Refining a minibinder against a probable hydrolase

The target is a probable hydrolase from Aquaspirillaceae.

Target sequence: MPTPTVIRAGCYRKLLSRLDDAFDVHAIERIGHDPRYPVSDNWPHLVDEMEQAIAAVGRPVIGVGHSLGGALTVMVALRRPDLFRGLVILDSPLMSPWRSRGLWAAKRLGRIEAITPAGVTLRRRDAFDSTDAMQAYFAAKRPFSRFDPDVLADYARLGSEPSDGGVRLAFRPEIEYRVYCTLPHVWSRLARPLAMPAVYVVGQQTDVIKPADLRFIRRRLGMQVEPAPGSHLFPLEYPLATADLVTRLAAGW

Starting minibinder sequence: MKYVELRIRRVGEDFEVELKVDDDFEYEISDREDAEELADIIMKIANADNDDEDIRVRIIMEDFDQ

Computed backbone of the complex, before any changes:
């Protein structure tokens, strides 16, 4: 059975549950939290972590990834095409050469927070008296206010852990910050046509993906590009529609 | 003090783009939209003066019709 790849399974539960109707789903959780695979510049160890997790399935998969997970999935697919029957990539930051150069300059100049949400991520409130308090707090905040209600509940309940008489976010803000500070700027060096059927799905209201990225994705990675309603976070805004789209795109793989 | 210089030259329908950060240098041929996106990124970097080292920024647009 084809296998989607998802980094943070808790908030993707509704999407994954619908995919399970059509696929044998294997979810990958908490990438970047294993000290054997540190978060470092251009993510070489995160790619190793993702590769190990995919290879452990034991047969070629349909790789499905969103954002960080999608970028890592593409990097693994470029290295290990034998692991994949196909790819569906959901609004992941596969950056054009010149956006990659800007990112390189920002890293060199110590100004990564100027061009990524790294600083906002680090300053996010991550501790609450209860999961109910966490859910209520985030329900009022963009981008969380656009989430499917069940996704938001899952973010609070399944994406948290006990801490000092309350709860805290399980995917730690410090790790997310480090991920943004180390975003790959090497896409032009990695790029070649993907060796399996591959579709890139871009949110129609994305503020992360630019036209230059889509040209790079089409020309250098050889992916088909499909639009979907929603923002960069459309899989969390419309989890059932996203799952149905993935199922349709992967038909016959 | 750190220095960033973006130099953009039109060469026919393409652009020659040079990005220099201190002593490091990158060069590539690009189209107009890509050059404009890089310029926007460099301006965001320049405007993000927080408390750290100042950055001198220079963006040069040259018009070559040959």
């Amino acid at each position: 059975m084809p296998t989607p790849t998802v980094i943070r399974a808790g908030c993707y539960r509704k999407l994954l549950s619908r995919l399970d109707d059509a696929f044998d789903v294997h979810a990958i959780e908490r990438i970047g939290h294993d000290p054997r695979y540190p978060v470092s510049d251009n993510w070489p160890h995160l790619v190793d972590e993702m590769e190990q997790a995919i290879a452990a399935v034991g047969r070629p998969v349909i790789g499905v990834g969103h954002s960080l997970g999608g970028a890592l999935t593409v990097m693994v697919a470029l290295r290990r095409p034998d692991l994949f029957r196909g790819l569906v990539i959901l609004d992941s930051p596969l950056m054009s050469p010149w956006r990659s150069r800007g990112l390189w300059a920002a890293k060199r100049l110590g100004r990564i927070e100027a061009i990524t949400p790294a600083g906002v991520t680090l300053r996010r409130r991550d501790a609450f008296d209860s999961t109910d308090a966490m859910q209520a707090y985030f329900a009022a905040k963009r981008p969380f206010s656009r989430f499917d209600p069940d996704v938001l509940a899952d973010y609070a309940r399944l994406g948290s852990e006990p801490s000092d008489g309350g709860v805290r976010l399980a995917f730690r803000p410090e790790i997310e910050y480090r991920v943004y500070c180390t975003l790959p700027h090497v896409w032009s060096r990695l790029a070649r046509p993907l060796a399996m059927p591959a579709v890139y799905v871009v949110g129609q209201q994305t503020d992360v993906i630019k036209p230059a990225d889509l040209r790079f994705i089409r020309r250098r990675l050889g992916m088909q590009v499909e639009p979907a309603p929603g923002s960069h976070l459309f899989p969390l805004e419309y989890p059932l529609a996203t799952a149905d789209l993935v199922t349709r795109l992967a038909a016959g793989w | 003090m750190k220095y960033v210089e973006l130099r953009i030259r039109r060469v026919g329908e393409d652009f020659e783009v040079e990005l220099k950060v201190d002593d490091d240098f990158e060069y590539e041929i690009s189209d107009r939209e890509d050059a404009e996106e890089l310029a926007d990124i460099i301006m965001k970097i320049a405007n993000a003066d927080n408390d750290d080292e100042d950055i001198r920024v220079r963006i040069i647009m040259e018009d070559f019709d040959q």

All structures and effects on binding described here are computed predictions, not measurements.

Round 1 makes two changes to the starting binder, D24I in strand 3 and L38I in the helix. Scoring the pair suggests far better binding to the target. I24 still rests against target W104 but gives up the aspartate's salt bridge to target R108, which pairs with binder D22 instead. I38 lies against target W98, as the leucine does. Nearby, binder L19 and E26 gain contact with W98, while L19 leaves target R101 and W104 and binder V21 leaves target A105. A nonpolar neighbor may suit W104 better than a carboxylate, but neither change can be credited alone. Both are carried forward in the running best.

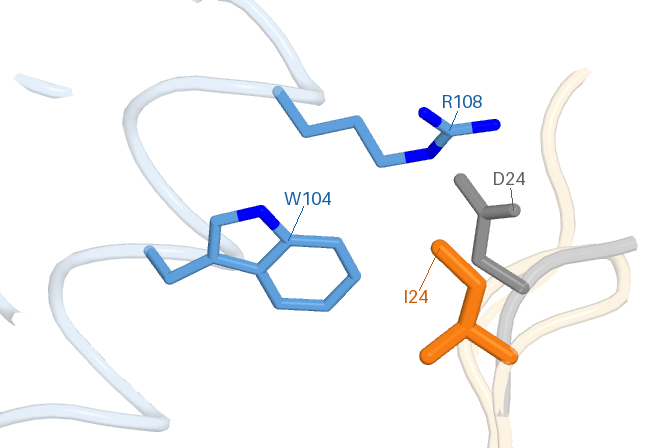
D24I beside target W104 and R108, with the old side chain in gray, the new one in orange and target residues in blue. Each close-up shows one of several predicted models, with close polar atoms joined by dashes; some don't hold up in repeat predictions, and the text doesn't count them.

Round 2 tries A48V in the helix, and the predicted verdict is roughly neutral for binding. The alanine only grazes target R111 and A114, whereas the larger valine settles against R111. This extra contact with a flexible, charged side chain seems to be worth little, and A48 stays.

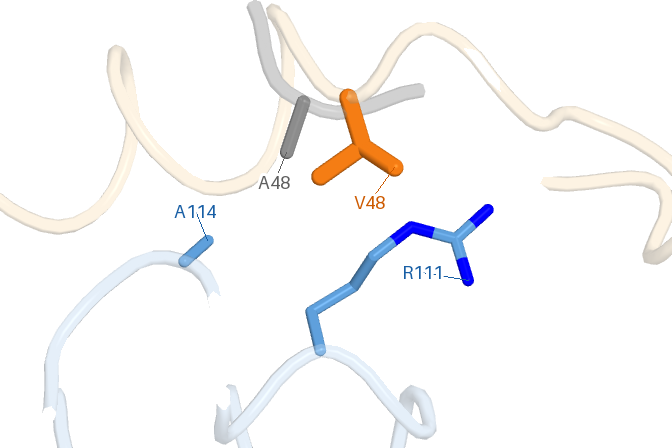
A48V beside target R111 and A114.

In round 3, the helix change D49S is expected to strengthen binding. Despite their opposite charges, the aspartate makes only glancing contact with target R111. The serine forms a hydrogen bond to that arginine, and the backbone of binder A48 does so too. These bonds plausibly outweigh the packing lost between binder I45 and target L109 and between binder I55 and R111. D49S joins the running best.

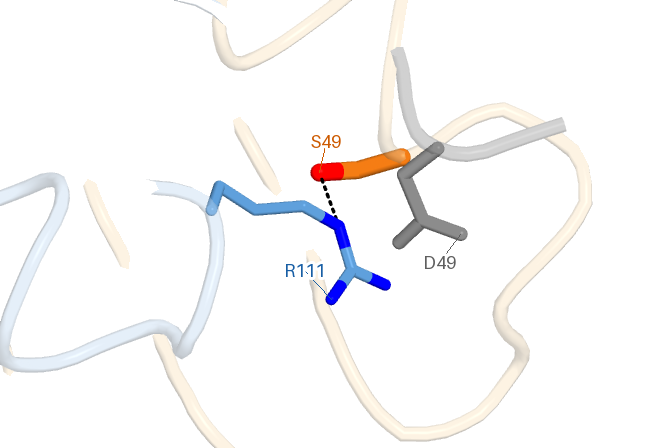
D49S beside target R111.

For the binder carrying E28Y in round 4, predicted association with the target is strongly disfavored relative to the running best. The glutamate in strand 3 both touches target W98 and forms a salt bridge with target R101. Tyrosine keeps the first contact but has no charge for the second. The surroundings of W98 also shift: binder L19 and E26 lose contact with it, and binder S30 loses its hydrogen bond to it. New packing against W98 by binder S30 and D34 apparently does not compensate, and E28 stays.

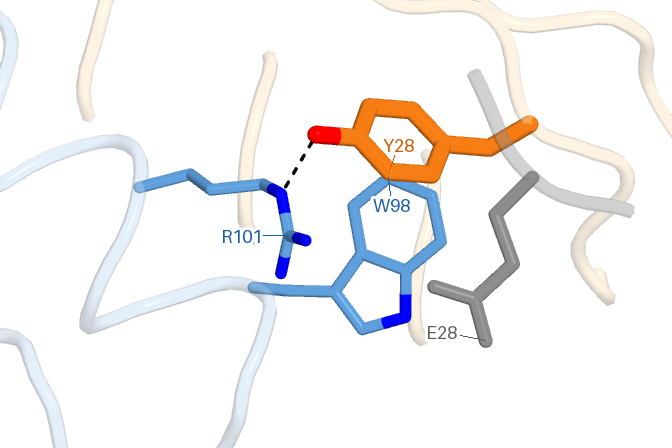
E28Y beside target W98 and R101.

Round 5 combines V17W in strand 2 with D22W in a loop. Scoring these changes suggests far poorer binding. In the running best, V17 lies against target W98 and D22 pairs with target R108. The variant cannot be placed reliably on the target, so its contacts offer no explanation. Added bulk and the loss of an acid are both possible causes. Neither change is kept.

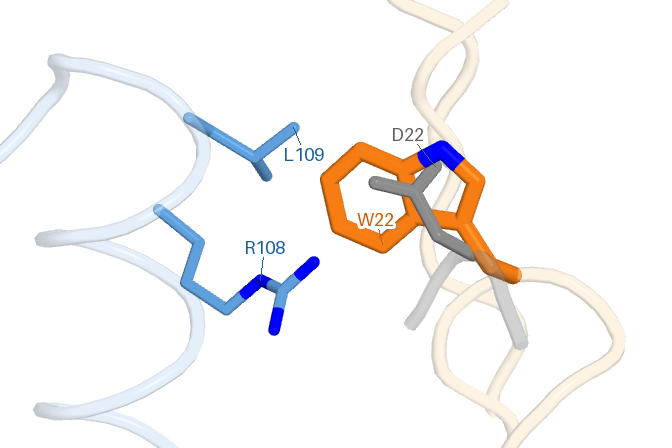
D22W beside target R108 and L109.

Round 6 tests K2E in strand 1, and the computed verdict is about neutral for binding. The lysine only brushes target R108 and L109 in the running best. The glutamate rests against L109 without forming a salt bridge to R108, and binder V21 loses contact with that arginine. Charge seems to matter little at this position, and K2 remains.

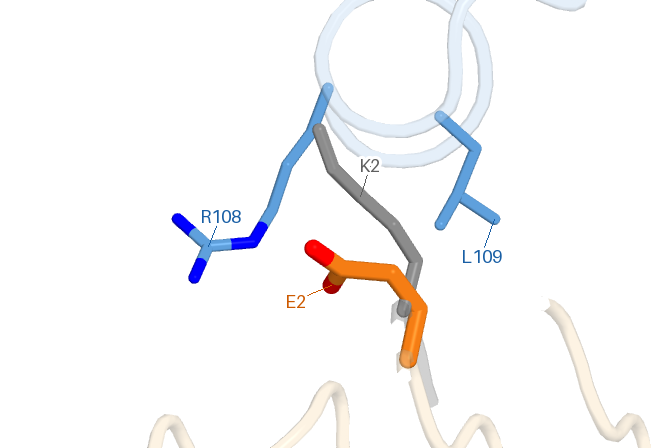
K2E beside target R108 and L109.

In round 7, Y27W in strand 3 and I41H in the helix are together expected to weaken binding greatly. Position 27 hardly reaches target W98 with either side chain. H41 meets the same target residues as the isoleucine, R99, G102 and I115, while binder E26 loses contact with W98. A polar ring may fit poorly against G102 and I115, but the contacts explain little and the two changes cannot be separated. Both are dropped.

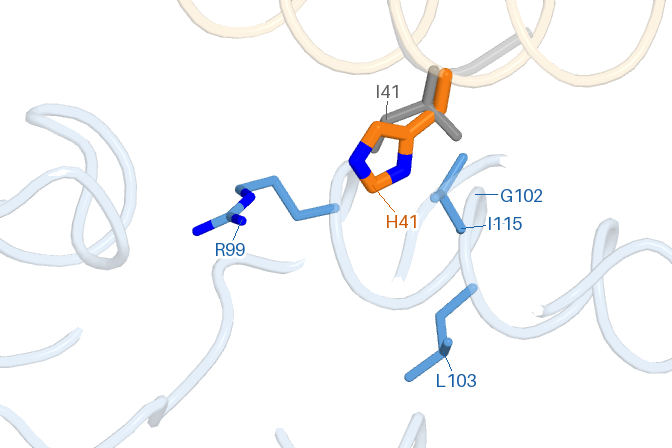
I41H beside target R99, G102, L103 and I115.

For the binder carrying V17F in round 8, modelled association is strongly disfavored relative to the running best. Like valine, phenylalanine reaches from strand 2 to target W98. Binder D34 gains contact with that tryptophan, but the packing from binder E26 and the hydrogen bond from binder S30 disappear. The larger side chain probably disturbs the fit around W98, so the aromatic pairing brings no benefit. V17 stays.

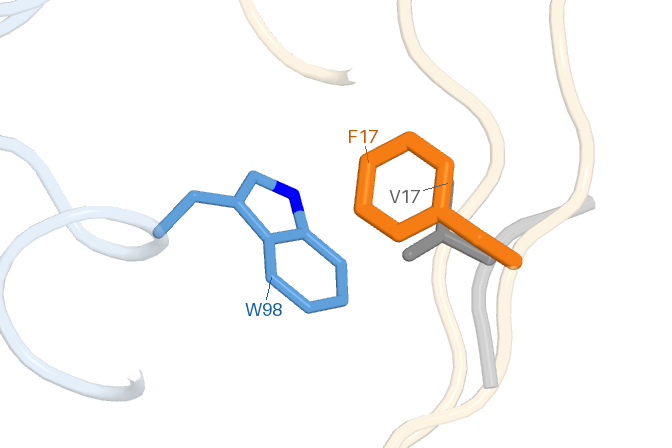
V17F beside target W98.

In round 9, scoring E26F in strand 3 suggests better binding. The glutamate touches target W98 and R101 and forms a salt bridge with the latter. Phenylalanine gives up the bridge, keeps both packing contacts and also reaches target W104. A broad, flat ring seems well suited to two tryptophans and the planar end of an arginine, especially with binder E28 still available to balance the charge of R101. E26F joins the running best.

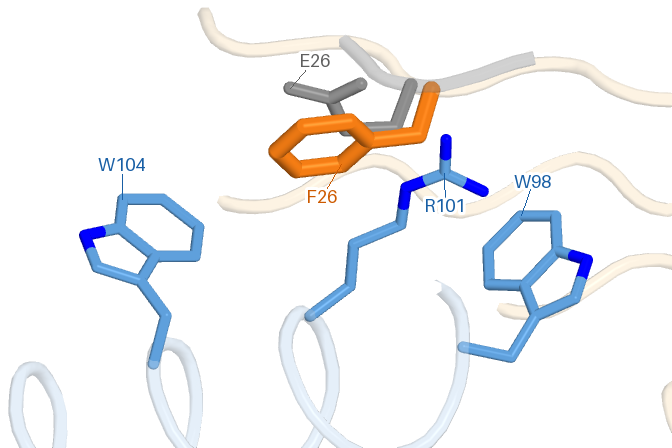
E26F beside target W98, R101 and W104.

Round 10 puts I45E in the helix, and the predicted verdict is strongly destabilizing for binding. The isoleucine covers target A105 and A106 and touches target R111. The glutamate remains against the alanines and loses R111 instead of pairing with it. Farther away, binder D31 loses its salt bridge to target R215. The likely cost is a charge held against methyl groups, which cannot replace the water it sheds. I45 stays.

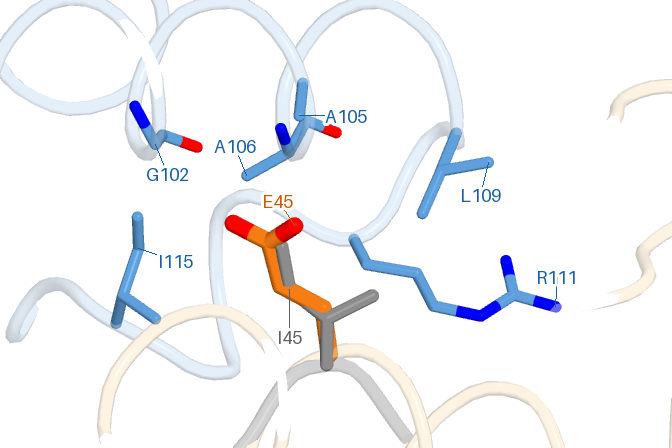
I45E among target residues including A105, A106 and R111.

In round 11, V17H in strand 2 is expected to weaken binding greatly. Histidine keeps the valine's contact with target W98, but the hydrogen bond from binder S30 to W98 is lost, just as with phenylalanine. Two rings of different polarity give the same result, which points to size or shape as the problem. V17 is retained.

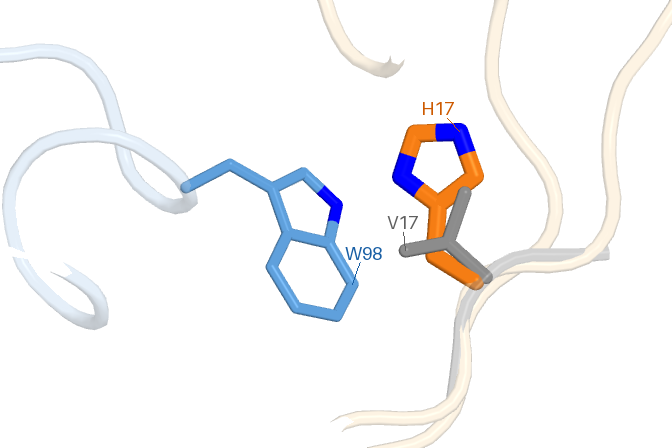
V17H beside target W98.

For the binder carrying E37K in round 12, computed association is strongly disfavored relative to the running best. This helix glutamate lies against target R99 and K210 and forms a salt bridge with R99. The lysine variant yields no trustworthy model of the complex. Repulsion from the two basic target residues is a reasonable inference, and the change is discarded.

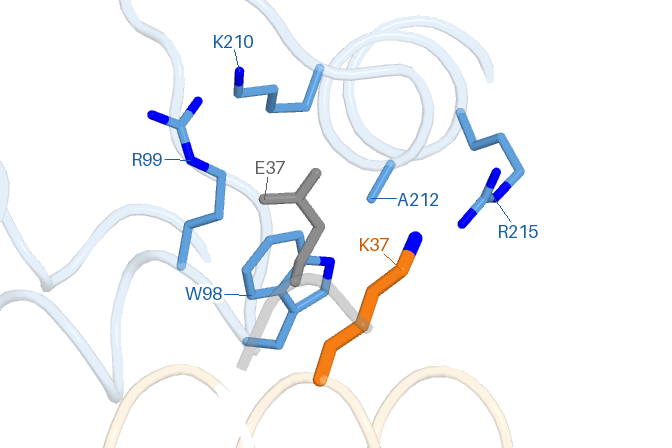
E37K among target residues including R99, K210 and R215.

In round 13, scoring I38Q in the helix suggests far poorer binding. Glutamine touches target W98 as isoleucine does, but binder F26 loses its packing there and binder S30 its hydrogen bond. The salt bridge from binder E33 to target R215 also goes. A flexible, polar amide probably supports the tryptophan less well than a branched hydrocarbon. I38 stays.

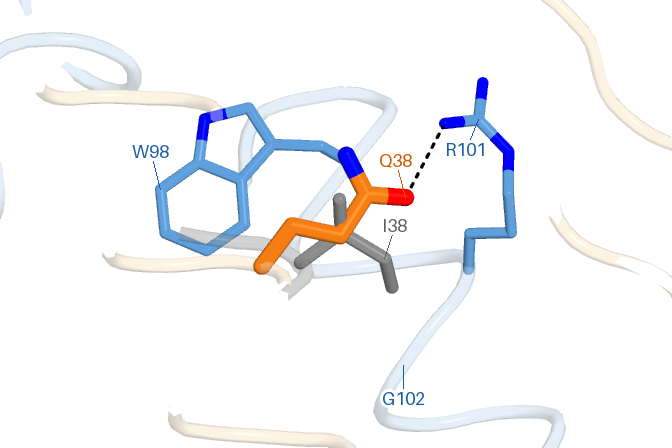
I38Q beside target W98, R101 and G102.

Round 14 reverses a charge in the helix with E33R, and the modelled verdict is roughly neutral for binding. Both side chains rest against target P211, but a salt bridge with target R215 gives way to two positive charges close together. Binder D31 and D34 also lie near R215 and may cushion the reversal. The running best keeps E33.

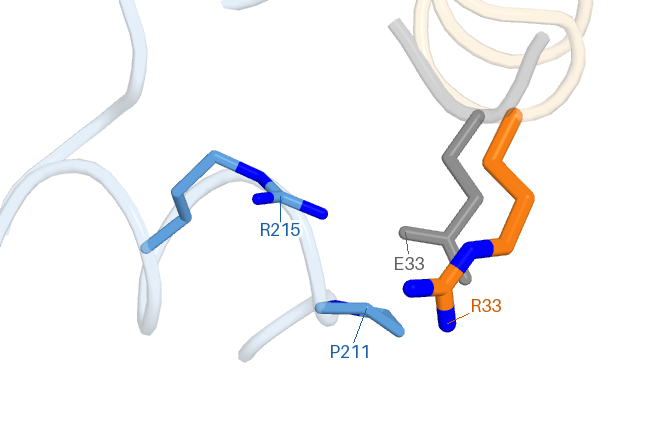
E33R beside target P211 and R215.

In round 15, E28I in strand 3 is expected to weaken binding sharply. Isoleucine preserves the contact with target W98, and the only interaction lost is the salt bridge to target R101. Taken with the tyrosine result, this suggests that position 28 needs its negative charge and that nonpolar contact cannot replace it. E28 stays.

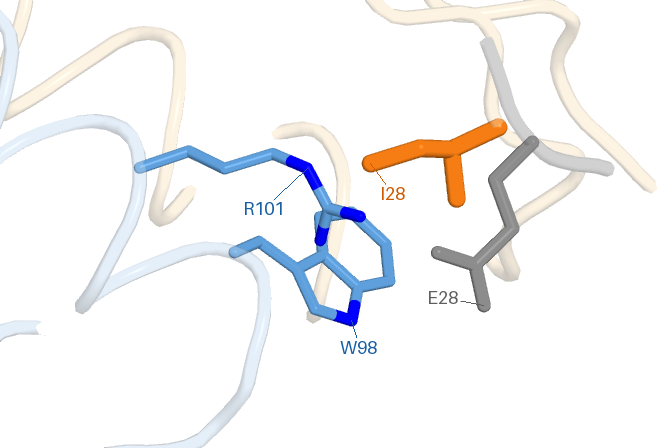
E28I beside target W98 and R101.

For the binder carrying I41M in round 16, predicted association is about on par with the running best. Methionine keeps this helix position's contacts with target R99, G102 and I115 and extends to target L103. The site appears to accept another nonpolar side chain without rewarding the longer reach. I41 remains.

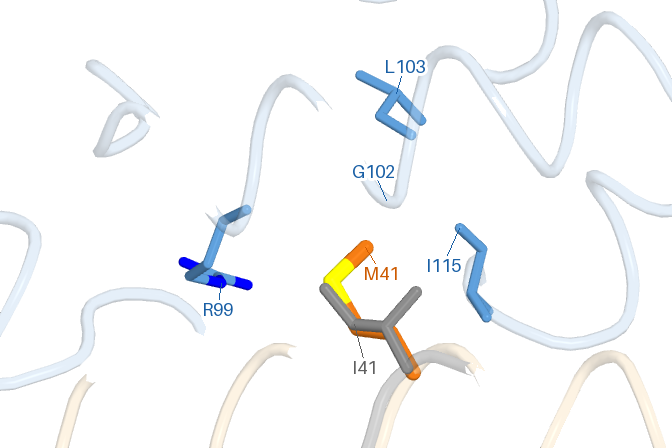
I41M beside target R99, G102, L103 and I115.

In round 17, scoring E37W in the helix suggests poorer binding. Tryptophan still lies against target R99 and K210 but cannot form the glutamate's salt bridge to R99. The penalty is smaller than for lysine, as would be expected if removing a negative charge here costs less than reversing it. The change is not kept.

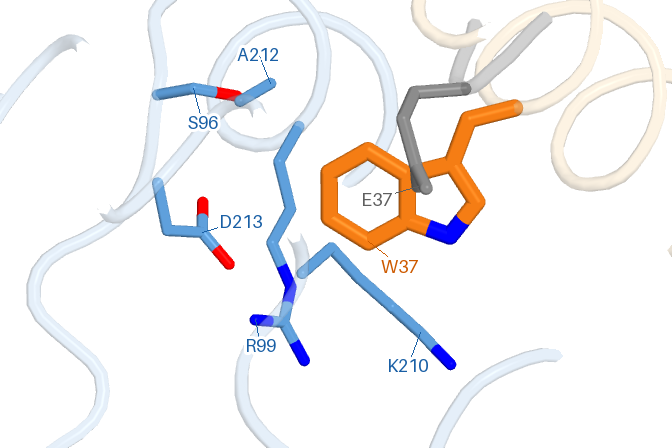
E37W among target residues including R99, K210 and D213.

Round 18 shortens the same side chain with E37D, and the predicted verdict is stabilizing for binding. Aspartate stays against target R99 and K210, though without the salt bridge to R99, and binder D34 gains contact with target W98. That particular bridge therefore seems dispensable. A reading that fits lysine, tryptophan and aspartate alike is that this basic patch favors a compact negative group, even without a direct ion pair. E37D joins the running best.

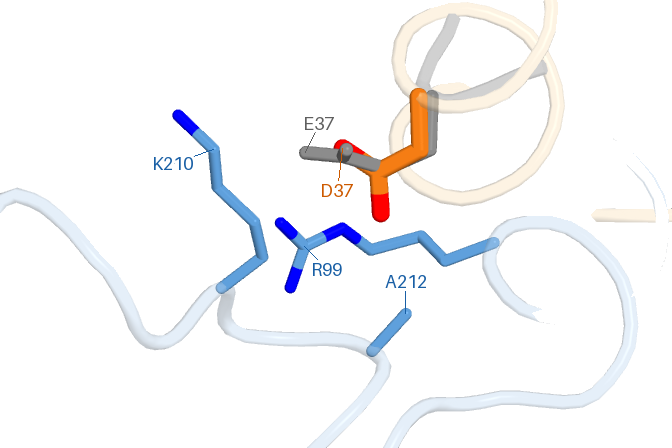
E37D beside target R99, K210 and A212.

The best design overall carries D24I, E26F, E37D, L38I and D49S. It is predicted to bind far better than the starting design, and its interface is modelled with confidence.

Final sequence: MKYVELRIRRVGEDFEVELKVDDIFFYEISDREDAEDIADIIMKIANASNDDEDIRVRIIMEDFDQ

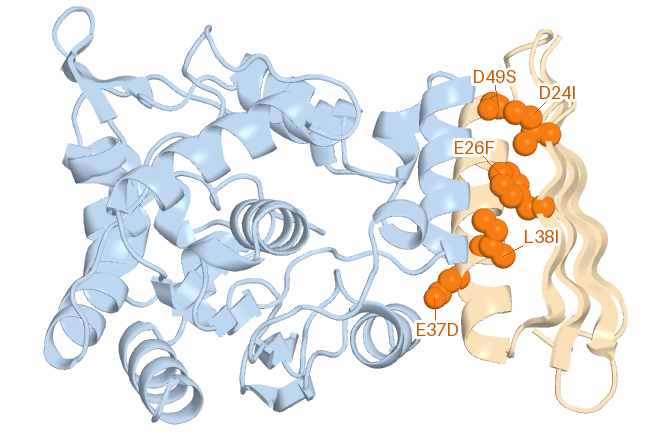
The whole final complex, with the target in pale blue, the binder in pale orange and side chains that differ from the start as orange spheres.

The predictions favor a binder that fits closely around target W98 and W104. That means compact, branched, nonpolar side chains at binder V17 and I38, an aromatic ring at F26, and supporting contacts from L19, V21 and I24. The hydrogen bond from binder S30 to W98 seems worth preserving, since it vanishes in several much poorer variants, although S30 itself is never changed. Along the helix, nonpolar side chains are favored at binder position 41, where isoleucine or methionine meets target G102 and I115, and at position 45, over target A105 and A106.

Around this core, the predictions favor well-placed polar partners for the target's basic residues: binder E28 for R101, D37 near R99 and K210, and S49 for R111. Binder positions 2, 33 and 48 appear tolerant of the changes tried. The binder features to avoid are rings at position 17, a polar amide at 38, an acid at 45, loss of the acid at 28, and a positive or bulky aromatic side chain at 37.